# Nanobody design against an HTH arsR-type domain-containing protein

Target, an HTH arsR-type domain-containing protein: MQQKFKALSSKPRLKLIKKLLEKNEFTCVCELESTIQRDRSVIYRHFKKLERSDLIETRKQGKRVEGKIKHPNKMKKLLKIIEEV

Starting nanobody, numbered sequentially along its chain: QVQLQESGGGLVQAGGSLRLSCAASGRTDTNALVGWFRQAPGKEREFVATIILVLEVAYYTDSVKGRFTISRDNAKNTVYLQMNSLKPDDTAVYYCAAGRDIFAGLVPPEAYDYWGQGTQVTVSS

Predicted structure:
């Protein structure tokens, strides 16, 4: 947790997008919390930003919030462009 | 409507630095990309750099990688282009541009819906 807040602030929403693409299904914030090793409230805040930008869709499953990439093929193409040299 | 205003251009010696600013006003909540293009006399407008706002990720043309850094200040609706190690070949009018759809493309000018008036950057040898 040492440098956690600075590392999170660099590209946190990109990390979430990449993880959601790997899952390719509705994924719980709780599952992302353990995988990304960040506080649930931080991940939820990023979910809201991604949802408002129309990059993910969300749903409520009981008391859990889940998210899924809205346009997975378009997002994969975009990520390839960003990572090209 | 979105209005873009560039500032920070000027004359600088080769090897020097400048920071360009692009201040956005109006309906800025719909911007997904803010980028920089440049046009030298007698040449076509060319892509320099863009930032994908929601992802906080930048993309650069090869000739400026490692020398230019694009960033933003959310509080001021402003995007910056920090230009270091400037070369005479960087001399151009620099234009700020904003696009609404990150999937429309990062590089082609047609992906950008709003444009500033431009600011002159002149790099002397």

All structures and binding changes described here were predicted by computer, not measured.

## 1. F103G

The starting nanobody was the first template, the best design so far. Its CDR3 residue F103 packed against target L55, H71, K74, M75 and L78. With F103G, the complex was predicted to form far less readily. No reliable pose emerged, probably because glycine left this largely hydrophobic patch uncovered.

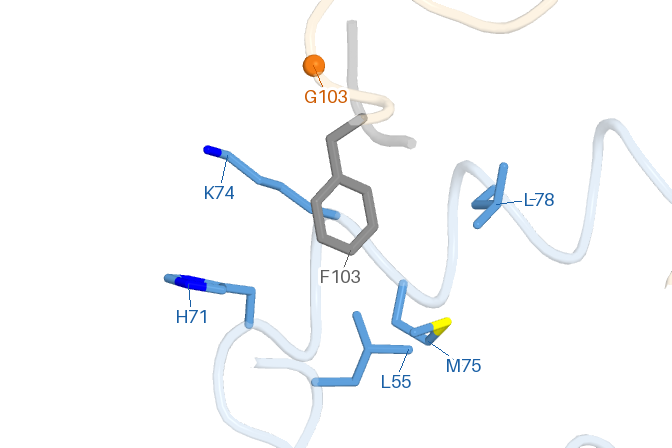
F103G overlaid on the template's pose, with the old side chain gray, the new residue orange and target L55, H71, K74, M75 and L78 blue. The close-ups each come from a single predicted structure, whose polar contacts are dashed; the text goes by what most predictions agree on, which may be fewer bonds.

## 2. Y59K

Binder Y59, in CDR2, rested on target I81. Predicted engagement by the Y59K mutant waned sharply, and its placement became uncertain. A charged amine was presumably a poor partner for isoleucine.

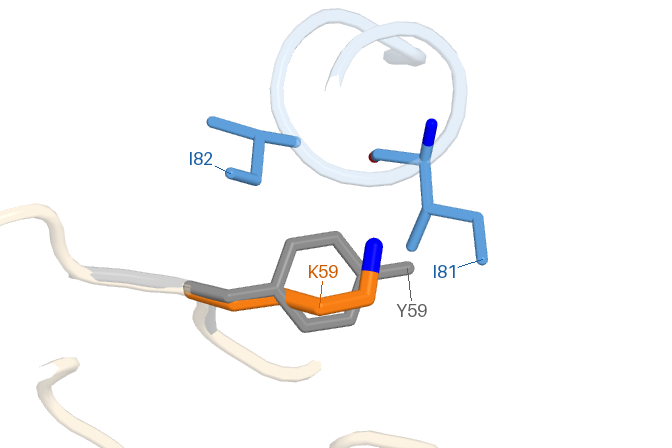
Y59K overlaid on the template's pose, beside target I81 and I82.

## 3. L55K/E56G

In CDR2, binder L55 grazed target R13, L14, I17, L50 and L55, while binder E56 formed a salt bridge with target R13. When L55K/E56G went in, predicted affinity fell steeply. The mutant had no dependable pose. It added a positive charge near the arginine and removed a negative one, and either change could have been responsible.

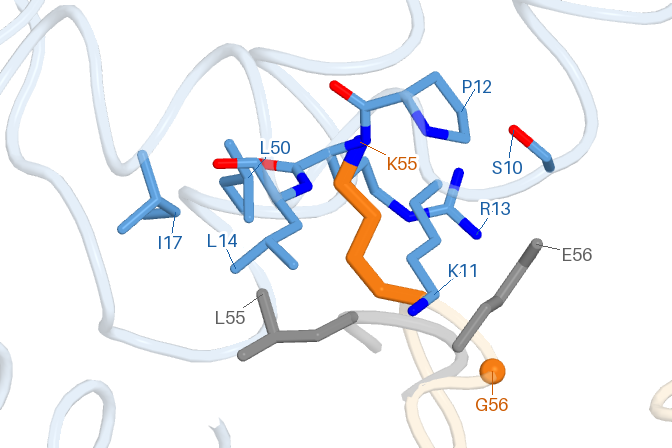
L55K/E56G overlaid on the template's pose, near target R13, L14, I17 and L50.

## 4. Y59D/I102L

Binder Y59 touched target I81, and I102 in CDR3 packed on target L55 and L78. Y59D/I102L greatly reduced predicted binding, leaving the pose unresolved. Charge at 59 was again a suspect, although leucine's different branching could also have mattered.

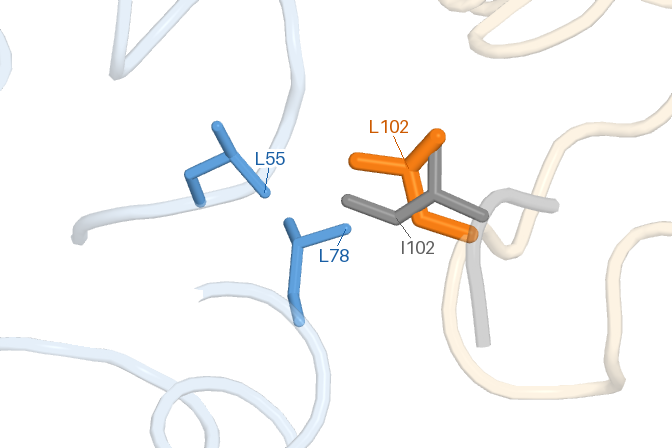
The I102L change with target L55 and L78.

## 5. I52F/I102T

Binder I52, in CDR2, lay against target L78 and I82, with I102 also reaching L78. Under I52F/I102T, computed affinity moved far downward and no convincing pose remained. The bulkier ring may have crowded the target helix, or the smaller, polar threonine may have weakened the packing.

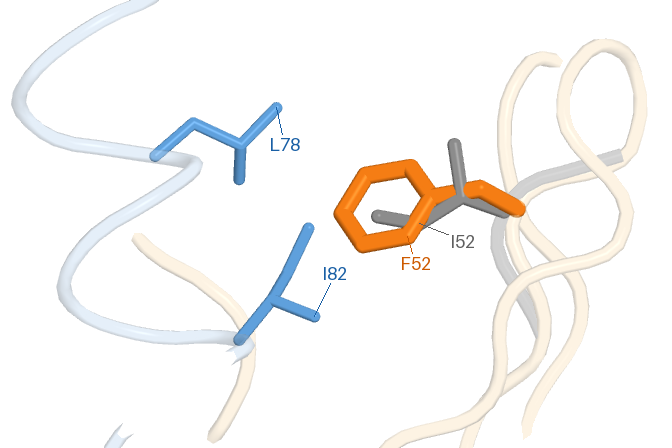
I52F overlaid on the template's pose, beside target L78 and I82.

## 6. E56P/I102F

Binder E56 paired with target R13, and I102 contacted target L55 and L78. E56P/I102F was likely a much poorer binder than the template, and could not be placed reliably. Proline removed the charge and restricted the backbone, but its effect was not separable here from that of phenylalanine.

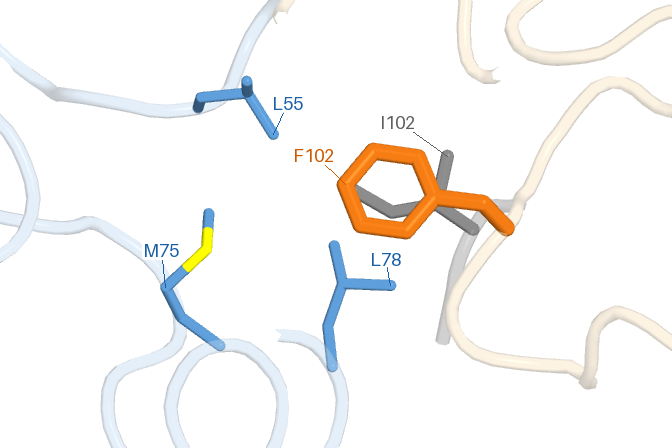
The I102F change with target L55, M75 and L78.

## 7. F103Y

Binder F103 sat among target L55, H71, K74, M75 and L78. With F103Y, the complex was expected to form much less readily, and its arrangement was uncertain. Tyrosine added only a hydroxyl, suggesting that the site lacked room or a hydrogen-bond partner for it.

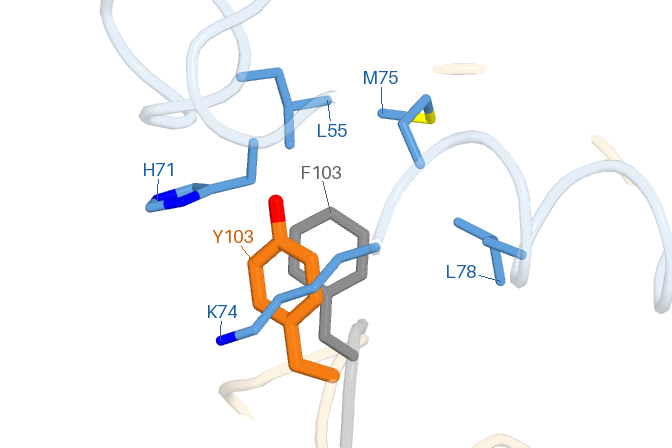
F103Y overlaid on the template's pose, among target L55, H71, K74, M75 and L78.

## 8. Y59L

The side chain of binder Y59 packed on target I81. Modelled engagement by the Y59L mutant intensified, and it became the template. Leucine only brushed target I81 and I82, while binder V54 gained contact with target K49 and binder I52 lost target L78. An uncharged residue seemed to suit this surface, but the contacts did not clearly explain the gain.

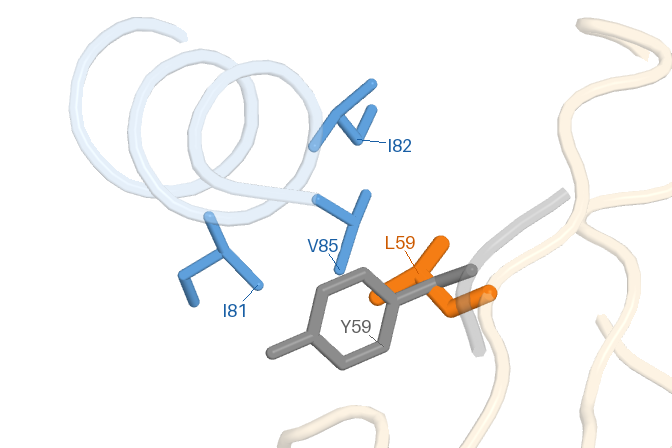
Y59L with target I81, I82 and V85.

## 9. F103S

Binder F103 still covered target L55, H71, K74, M75 and L78. When F103S was introduced, predicted affinity dropped sharply, with no trustworthy pose. Together with glycine and tyrosine, serine suggested that the site needed both bulk and a wholly nonpolar side chain.

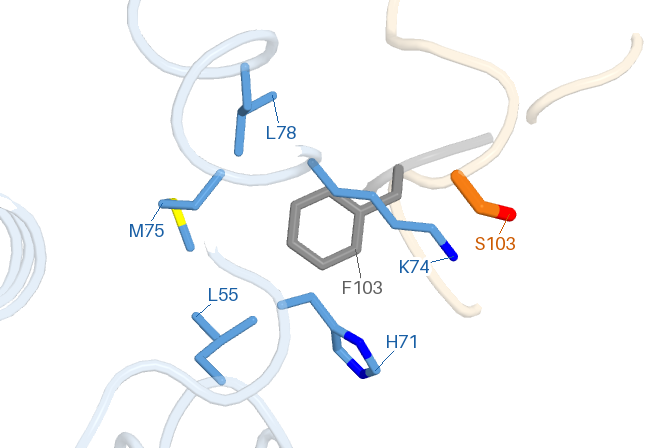
F103S overlaid on the template's pose, among target L55, H71, K74, M75 and L78.

## 10. V54T/L55P

Binder V54, in CDR2, hydrogen-bonded through its backbone to target R13 and packed on target K49 and S53. Binder L55 now leaned on target R13 and L14. V54T/L55P cut predicted binding severely and left the pose undefined. Proline may have distorted the loop, or threonine's hydroxyl may have spoiled the packing.

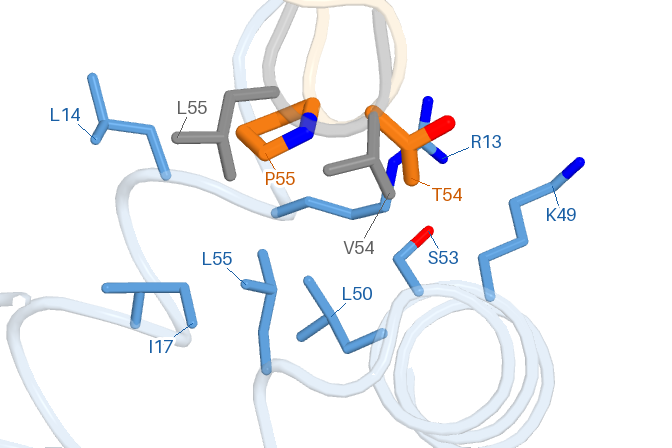
V54T/L55P overlaid on the template's pose, near target R13, L14, K49 and S53.

## 11. I102F

Binder I102 packed on target L55 and L78. Under I102F alone, predicted affinity moved downward. Phenylalanine kept both contacts, but binder V54 lost target K49 and binder L55 lost target R13 and L14, as though the larger ring had nudged CDR2 away. The milder loss suggested that E56P had contributed in mutant 6, although the templates differed.

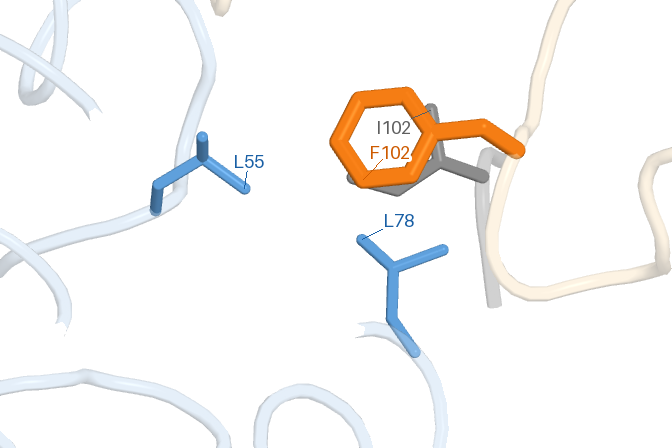
I102F with target L55 and L78.

## 12. V57I/L106W

Binder V57, in CDR2, touched target L14 and I82, and L106 in CDR3 touched target L78. V57I/L106W was likely a poorer binder than the template. I57 traded target L14 for L8, and W106 spread across target L78, I81 and I82. The pose shifted, separating binder I52, V54 and L55 from target I82, K49 and R13, respectively. Added bulk at either position may have displaced the existing packing.

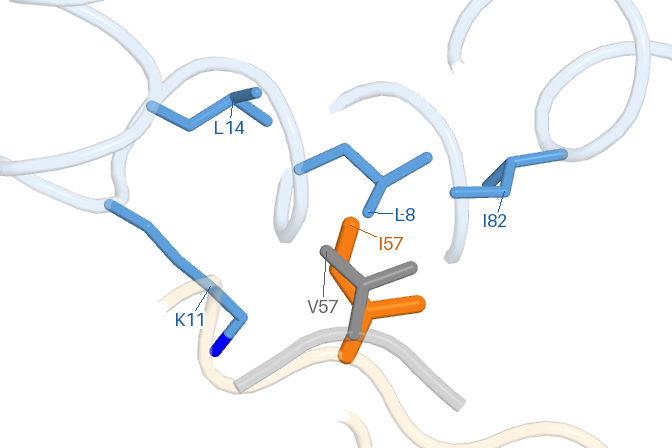
The V57I change with target L8, K11, L14 and I82.

## 13. L59R

Binder L59 made only glancing contact with target I81 and I82. With L59R, the complex was predicted to form far less readily, and no credible pose was found. As with lysine, charge beside this hydrophobic stretch was the probable cause.

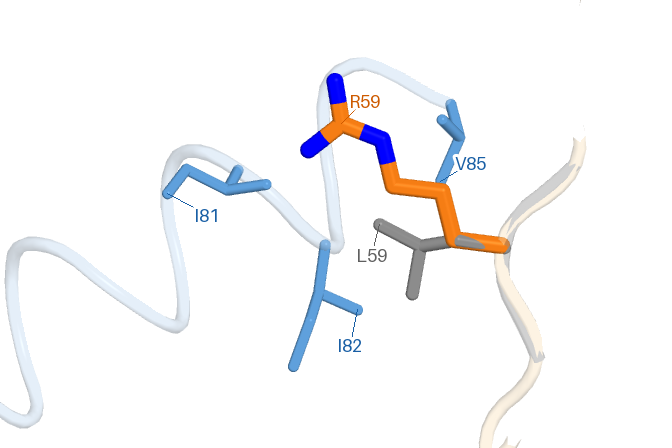
L59R overlaid on the template's pose, beside target I81, I82 and V85.

## 14. V54I

Binder V54 packed on target K49 and S53, with its backbone bonded to target R13. Predicted engagement by the V54I mutant persisted essentially unchanged, so the template stayed. Isoleucine kept those interactions and added packing on target R13, L50 and L55. Binder V57 gained target K11, but binder L55 lost target R13, so the gains and the loss may have cancelled.

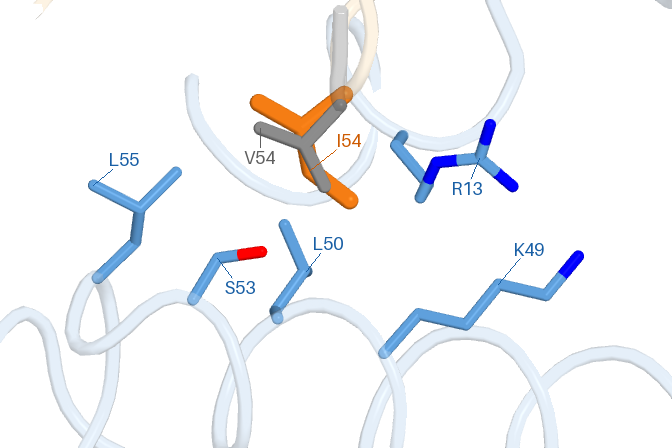
V54I with target R13, K49, L50, S53 and L55.

## 15. L106I

Binder L106 rested on target L78. When L106I was put in, computed affinity fell. Isoleucine still reached L78, and binder V54 and E56 gained packing on target L55 and R13, respectively. However, binder L55 lost target R13 and L14. The altered branching may have changed how CDR2 sat, though the contacts left the cause unclear.

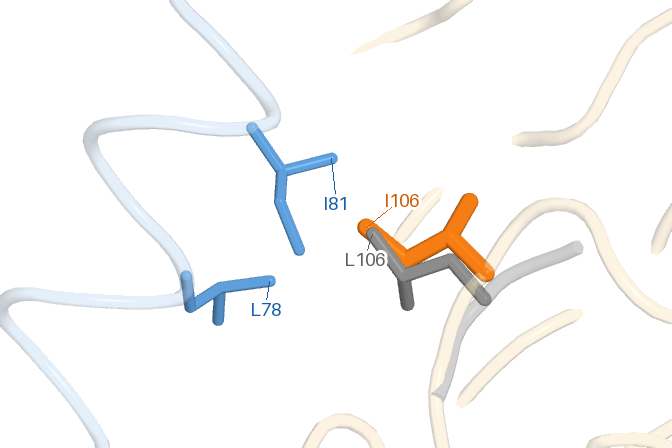
L106I with target L78 and I81.

## 16. A32Q

Binder A32, in CDR1, had no consistent contact with the target. A32Q improved predicted binding and joined Y59L in the template. Glutamine formed a hydrogen bond to the backbone of target S53. Its longer polar side chain probably helped by spanning a gap that alanine could not.

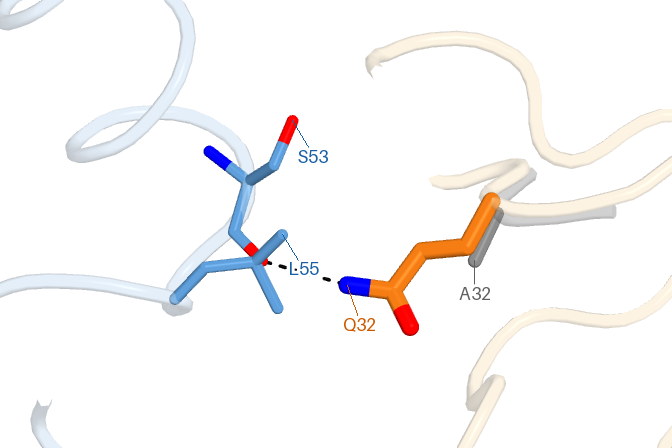
A32Q with target S53 and L55.

## 17. N31I/L59Y

Binder N31, in CDR1, made no lasting target contact, and L59 now packed on target V85. Under N31I/L59Y, predicted affinity moved upward, and both changes were carried forward. The restored tyrosine returned to target I81, while I31 still had no stable contact. Leucine had outperformed tyrosine earlier, so either N31I helped indirectly or the preference at 59 depended on the CDR1 changes.

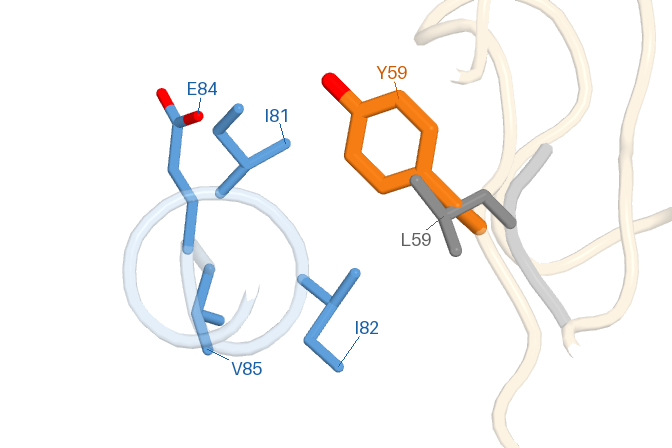
The L59Y change with target I81, I82, E84 and V85.

## 18. V57W

Binder V57 lay between target L14 and I82. V57W was likely a much poorer binder than the template and was not kept. Tryptophan held on to target I82 but swapped L14 for V85, while binder L55 lost target R13 and binder L106 lost target L78. The indole was probably too large for the space valine had occupied.

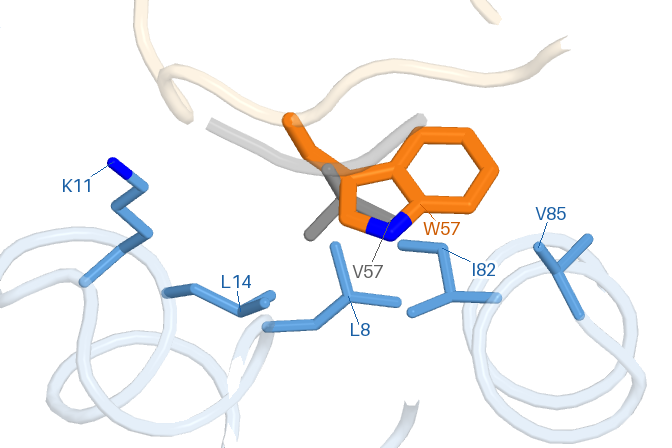
V57W with target L8, K11, L14, I82 and V85.

## The final design and what the target favored

The best design was mutant 17, which differed from the start only by N31I/A32Q. It was predicted to bind far better than the starting nanobody, with a confidently modelled interface.

Final sequence: QVQLQESGGGLVQAGGSLRLSCAASGRTDTIQLVGWFRQAPGKEREFVATIILVLEVAYYTDSVKGRFTISRDNAKNTVYLQMNSLKPDDTAVYYCAAGRDIFAGLVPPEAYDYWGQGTQVTVSS

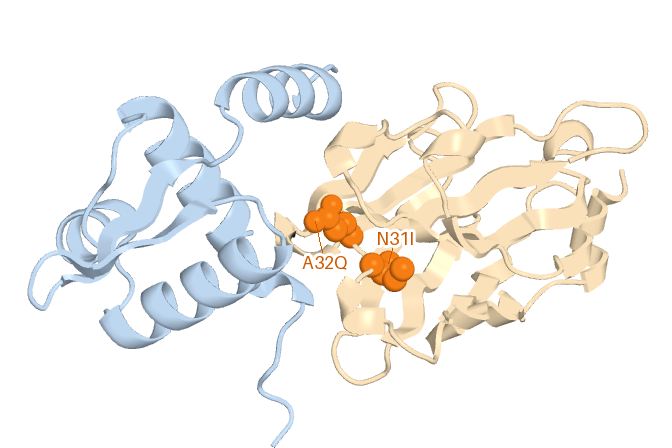
The final complex, with the target pale blue, the binder pale orange and the side chains that differ from the start as orange spheres.

The predictions favored close-fitting hydrophobic side chains around target L55, L78, I81 and I82. Binder F103 was especially sensitive, tolerating neither smaller replacements nor an added hydroxyl. Binder I102, L106 and V57 each did better than the single substitutions tried there, and I52 completed the packing on target L78. Position 59 accepted tyrosine or leucine, and position 54 valine or isoleucine.

The favored polar contacts were a glutamine at binder 32 reaching the backbone of target S53, and the V54 backbone and E56 carboxylate meeting target R13. E56 was never changed alone, so its individual worth remained uncertain. Binder L55 packed on target R13 and L14, and several poorer mutants lost one or both contacts.

The predictions argued against charge at binder 59, large aromatics at 57 or 102 and, less conclusively, lysine, proline or glycine in the 55–56 stretch. Extra contacts from a larger side chain brought no predicted gain when they came at the expense of existing CDR2 packing.